Nanobody variants against Arabidopsis thaliana mitochondrial acyl carrier protein 1

Target sequence: SSHDDHLSREAVVDRVLDVVKSFPKVDPSKVTPEVHFQNDLGLDSLDTVEIVMAIEEEFKLEIPDKEADKIDSCSLAIEYVYNHPMSS

Starting nanobody, numbered sequentially like the target: QVQLVESGGGLVQAGGSLRLSCAASGFTSSITFMNWFRRAPGKEREFVAAIFLKGDITFYTDSVQGRFTISRDHAKNTVSLQMNSLRPEDTAVYYCAATVTRGDTRYIYWGQGTRVTVSA

Predicted complex (target, then binder):
């Protein structure tokens, strides 16, 4: 198989972290590739959904609104985006 | 070795239903996405549906939304595509694909395909 045009993992990581750091409630110094939105950043369920929607917009990917809260950490968001069949 | 085997293709009249299955075996790293793509005669392969296995998040191309359902069986390590209200334009070879990350590299493994023909 060939994957010449796929986004690098490093680029996905950088862009996901930038989206998360842009949220007013988020302390940028606490944002790591492994950070948990609720446990580590003190965000609530609505904040989590808003962050996931922002990630969806950044990468032009679809995450159904009803499923957004299942992506509860940067690591899971990065894995979803990087491995998404429509990401480029 | 790594293997994806599709089954369930066939000939069906418009308005009918088919259920495709994909059995995955031989994977040493966790599969992150299971996907269905299709290739219609004379066209490029196009995305149909996907399921993110770490939360069962599903999504679909617009033309199949509401008619096709992707699901997985945790016990049997299989993924299915239930195709309802089939149309002649759904005629294609349907491919199962598995996405695996190993280190910093994404790998996509493809099955051989199963043919679906929808007659008017």
């Amino acid at each position: 198989s060939s994957h010449d045009d796929h986004l690098s993992r490093e680029a996905v990581v950088d862009r996901v972290l930038d989206v998360v750091k842009s949220f007013p409630k988020v302390d940028p110094s606490k944002v790591t590739p492994e950070v948990h939105f609720q446990n580590d950043l003190g965000l609530d369920s609505l904040d989590t959904v808003e962050i996931v929607m922002a990630i969806e917009e950044e990468f032009k990917l679809e995450i159904p609104d009803k499923e957004a809260d299942k992506i509860d950490s940067c690591s899971l968001a990065i894995e979803y985006v990087y491995n998404h069949p429509m990401s480029s | 070795q790594v293997q994806l085997v599709e089954s369930g293709g066939g000939l069906v009249q418009a308005g009918g239903s088919l259920r495709l299955s994909c059995a995955a075996s031989g994977f040493t790293s966790s599969i992150t996405f299971m996907n269905w793509f299709r290739r219609a005669p004379g066209k490029e392969r196009e995305f149909v549906a996907a399921i993110f296995l770490k939360g069962d998040i599903t999504f679909y191309t617009d033309s199949v939304q509401g008619r096709f359902t992707i699901s997985r069986d945790h016990a049997k390590n299989t993924v299915s595509l239930q195709m309802n209200s089939l149309r002649p334009e759904d005629t294609a070879v349907y491919y199962c694909a598995a996405t695996v990350t190993r280190g910093d590299t994404r790998y996509i493994y493809w099955g051989q395909g199963t043919r679906v023909t929808v007659s008017a």

All structures and binding outcomes described here are computed predictions, and none has been measured.

Trial 1. F52M changes a CDR2 residue of the starting binder, which has no reliably modelled position on the target. With F52M, the binder is predicted to bind just as poorly. Its placement remains uncertain, so contacts cannot be compared, and the starting design is kept.

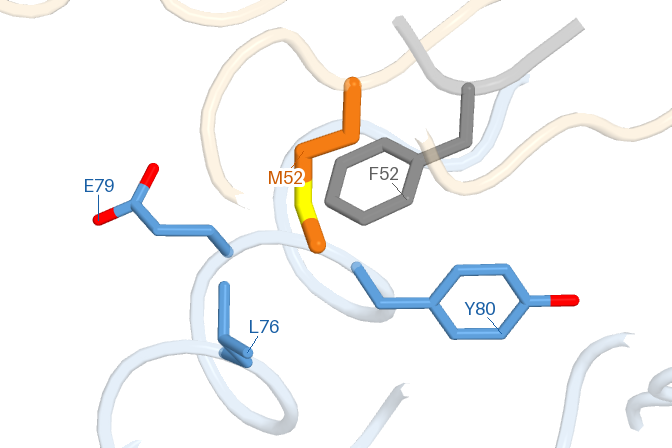
F52M is shown with target L76, E79 and Y80, with the old side chain gray, the new one orange and target residues blue. Only one of the repeated predictions is pictured each time, with dashes for its possible hydrogen bonds; the text goes by what most predictions agree on, which may be fewer bonds.

Trial 2. T32V, K54L and T101S change one residue in each CDR, none with assignable contacts. Their predicted effect on binding is strongly favorable, and all three are carried forward. V32 now rests against target N83 and L54 against target L76 and E79, while S101 only grazes target R9, E79, Y82 and N83. Leucine plausibly suits the nonpolar surface of target L76 better than lysine does, but this trial cannot apportion the credit.

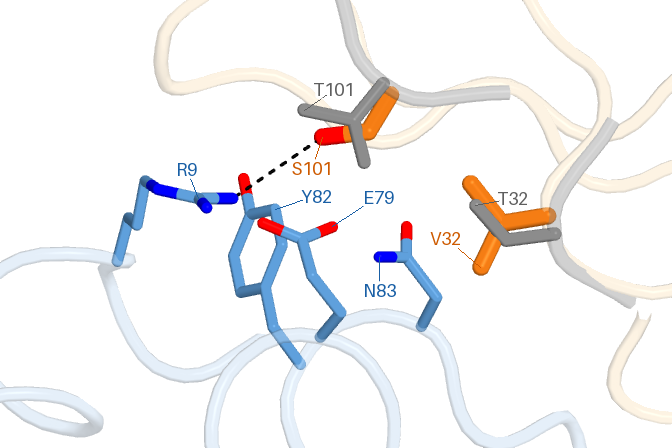
T101S and T32V are shown with target R9, E79, Y82 and N83.

Trial 3. F33T, F52V and I57D replace three hydrophobic residues. F33 lies against target Y80, N83, H84 and P85, F52 against target L76, E79 and Y80, and I57 against target E67, K70, I71 and Y80. What these mutations produce is far weaker predicted binding, and they are dropped. The binder loses its defined placement. Lost aromatic surface and a negative charge near target E67 are both possible causes.

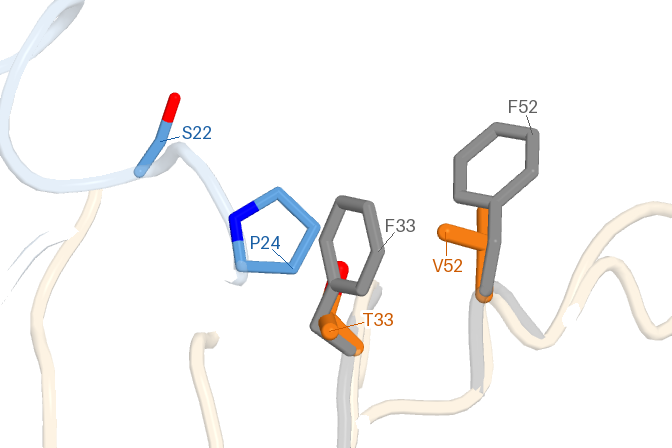
F33T and F52V are shown with target S22 and P24, with the old binder overlaid on the new pose.

Trial 4. V32T restores threonine where valine contacts target N83. With V32T, the binder is expected to bind about as tightly, and V32 stays. Threonine keeps the contact and adds a hydrogen bond to the same residue. Either similarly shaped side chain seems to serve, suggesting that the gain in trial 2 comes mainly from K54L, T101S or both.

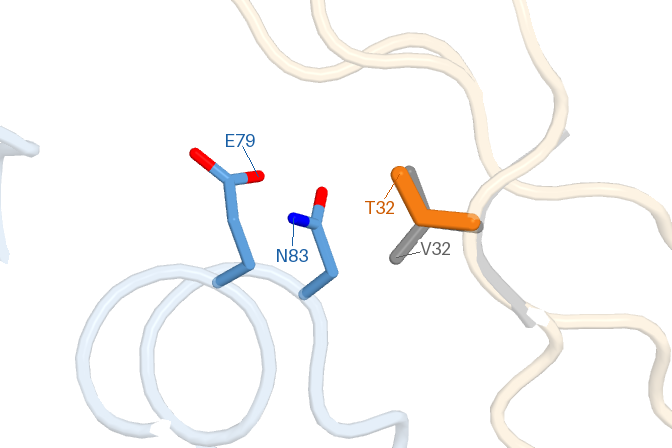
V32T is shown with target E79 and N83.

Trial 5. G55A adds a methyl group to a CDR2 residue that brushes target K70. The binder bearing G55A is predicted to engage the target more tightly than the best design so far, and the mutation is kept. A55 touches target K70 just as lightly, so contacts do not explain the gain. Alanine may steady the loop by restricting its backbone.

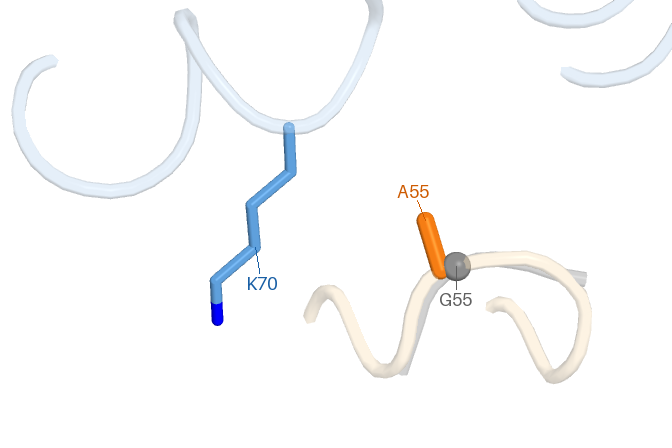
G55A is shown with target K70.

Trial 6. A55Q, I57T and Y107A are made together. A55 grazes target K70, I57 sits against target E67, K70, I71 and Y80, and Y107 has no consistent contact. With these mutations, the modelled binder appears to bind far less tightly, and none is retained. No dependable arrangement emerges. I57T is a reasonable suspect because it makes a well-packed residue smaller and more polar, but its effect is not isolated.

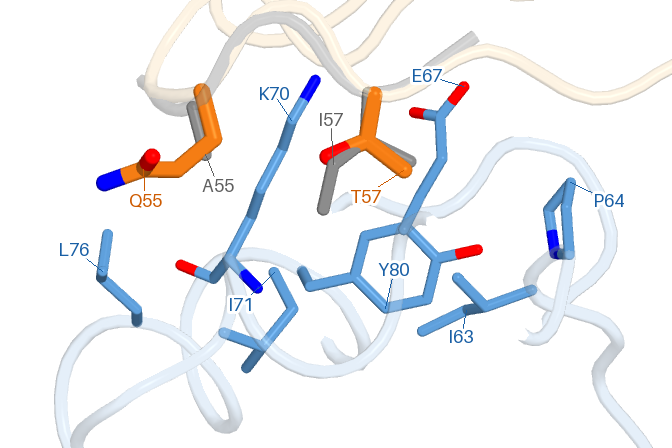
I57T and A55Q are shown with target residues including E67, K70, I71 and Y80.

Trial 7. V32T, A55S and I57T place hydroxyl groups at positions that meet, respectively, target N83, target K70 and the patch around target I71. The computed effect on binding is strongly unfavorable, and the set is discarded. The binder again has no clear placement. V32T is tolerated alone and I57T recurs from trial 6, which points toward a need for isoleucine, although both trials also change A55.

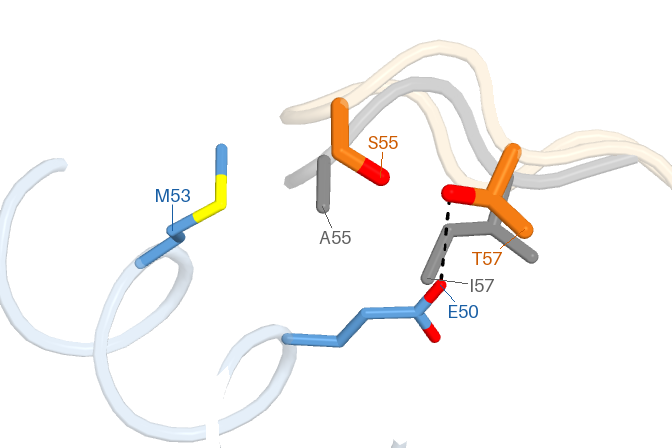
I57T and A55S are shown with target E50 and M53, with the old binder overlaid on the new pose.

Trial 8. I108A shortens a CDR3 residue that makes no lasting contact with the target. What I108A produces is essentially unaltered predicted binding, so it is not adopted. A108 also lacks a steady contact. Elsewhere, S101 trades a hydrogen bond to target R9 for one to target N83, and R106 gains one to target H6. The bulk of isoleucine seems dispensable here.

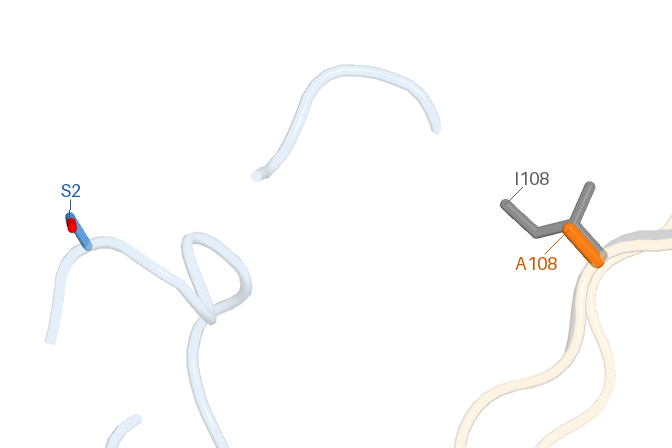
I108A is shown with target S2.

Trial 9. F33S, N35V and I108L alter CDR1 and CDR3. F33 covers target Y80, N83, H84 and P85, N35 also meets target P85, and I108 has no regular partner. With these mutations, the binder is expected to bind far less tightly, and they are dropped. The complex is too uncertain to assign contacts. As in trial 3, losing the F33 ring is a likely contributor, though the accompanying mutations may share the blame.

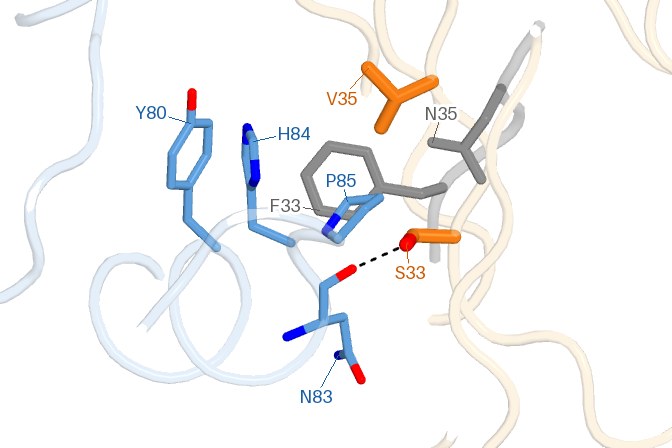
F33S and N35V are shown with target Y80, N83, H84 and P85.

Trial 10. N35L replaces a polar side chain that rests against target P85. The binder bearing N35L is predicted to engage the target less tightly than the best design so far, so N35 stays. L35 still touches target P85, but binder F33, F47 and F59 all lose contact with it. New hydrogen bonds from S101 to target N83 and from the T105 backbone to target Y82 do not compensate. Leucine probably displaces the proline from its aromatic surroundings.

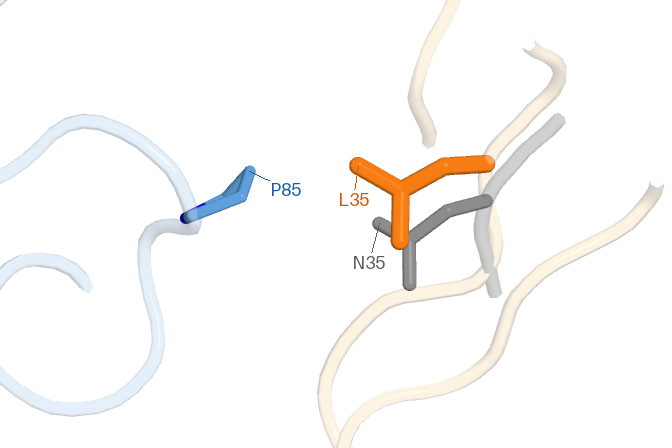
N35L is shown with target P85.

Trial 11. A50I enlarges a CDR2 residue that only just reaches target P85. With A50I, the modelled binder appears to bind far less tightly, and A50 is kept. The binder no longer settles convincingly on the target. A branched side chain likely fills space that the proline needs.

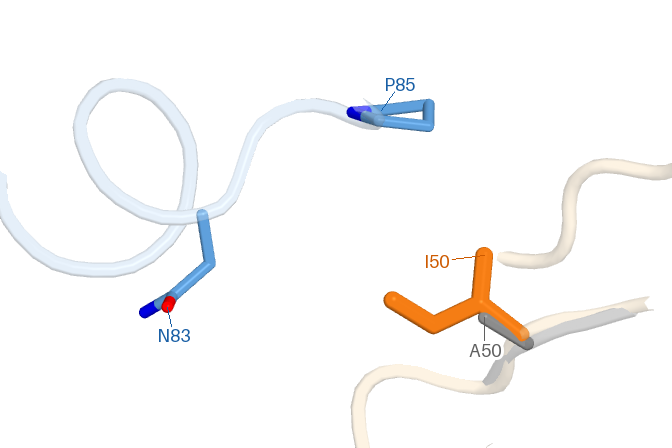
A50I is shown with target N83 and P85, with the old binder overlaid on the new pose.

Trial 12. D104Y changes a CDR3 residue whose backbone forms a hydrogen bond to target Y82. Its predicted effect on binding is unfavorable, and D104 remains. Y104 preserves the backbone bond. S101 loses its hydrogen bond to target R9, while A55 settles against target K70 and R106 gains hydrogen bonds to target S1 and H3. These mixed changes give no clear explanation, although removing a negative charge near target R9 may matter.

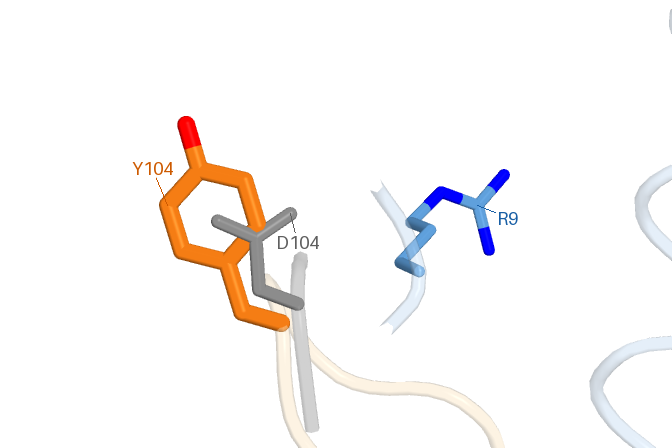
D104Y is shown with target R9.

Trial 13. I108D introduces a charge where isoleucine has no persistent target contact. What I108D produces is tighter predicted binding, and it is carried forward. D108 makes no steady contact either, but R106 now leans on target N83. Since alanine at position 108 makes little difference, the gain may reflect an indirect effect of aspartate on CDR3 rather than the loss of bulk.

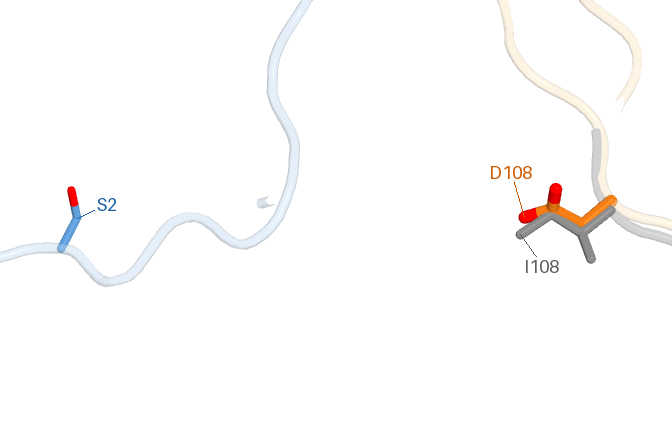
I108D is shown with target S2.

Trial 14. F33Y adds a hydroxyl to the ring that contacts target Y80, N83, H84 and P85. With F33Y, the binder is expected to bind about as tightly, and F33 stays. Y33 keeps these contacts and forms a hydrogen bond to the backbone of target Y80. In addition, I57 gains contact with target Y80, S101 a hydrogen bond to target E79, and D104 a salt bridge with target R9. The shared ring seems to matter more than the extra polar interactions.

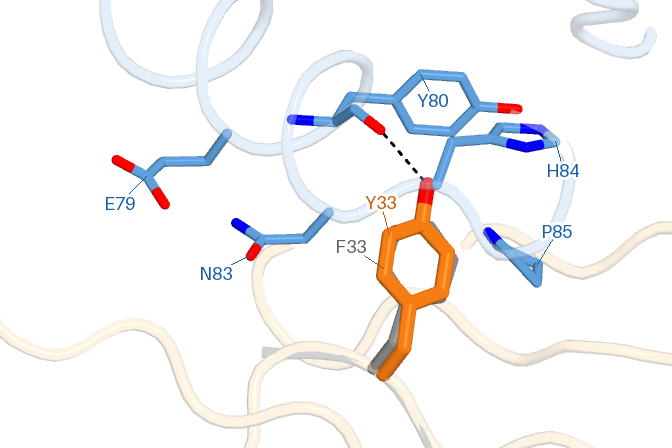
F33Y is shown with target E79, Y80, N83, H84 and P85.

Trial 15. V32T, L54I and S101T are three conservative mutations. V32 touches target N83, L54 lies against target L76 and E79, and S101 forms a hydrogen bond to target N83. The binder bearing them is predicted to engage the target less tightly than the best design so far, and they are not kept. The old contacts persist, T32 adds a hydrogen bond to target N83, and T101 touches target Y82, so contacts do not account for the loss. Given trial 4, branching close to the backbone at position 54 or 101 is the likelier cause.

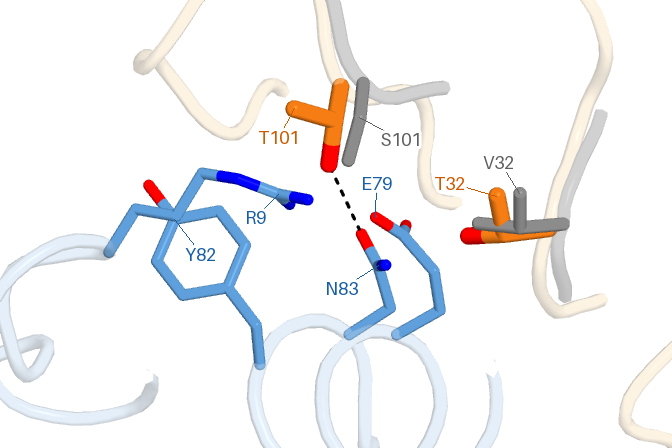
S101T and V32T are shown with target R9, E79, Y82 and N83.

The best design overall is that of trial 13, carrying T32V, K54L, G55A, T101S and I108D. It has a confidently modelled interface and is predicted to bind far more tightly than the starting design.

Final sequence: QVQLVESGGGLVQAGGSLRLSCAASGFTSSIVFMNWFRRAPGKEREFVAAIFLLADITFYTDSVQGRFTISRDHAKNTVSLQMNSLRPEDTAVYYCAATVSRGDTRYDYWGQGTRVTVSA

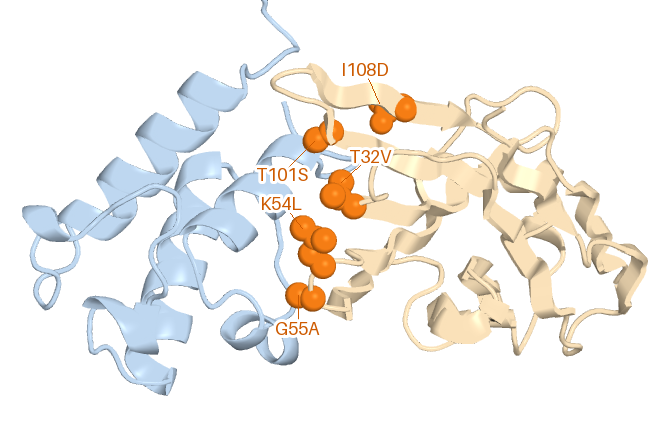
The final complex shows the target in pale blue, the binder in pale orange and side chains that differ from the start as orange spheres.

The predictions favor an aromatic and aliphatic binder surface over target L76, Y80 and P85. Binder position 33 suits phenylalanine or tyrosine, which surrounds target P85 together with F47 and F59, while N35 and the small A50 appear to leave the proline room. F52 and L54 cover target L76 and E79, and I57 supplies a hydrophobic side chain against target E67, K70 and I71.

Around target Y82 and N83, the favored contacts are more polar: hydrogen bonds from S101, R106 and the D104 backbone, supported by T99 and by valine or threonine at position 32. The predictions also prefer alanine at 55 and aspartate at 104 and 108. They argue against crowding target P85 from positions 35 and 50. Less certainly, because those mutations come in groups, they disfavor shrinking F33 or F52, making I57 polar, and pairing isoleucine at 54 with threonine at 101. An added hydrogen bond does not by itself signal tighter predicted binding.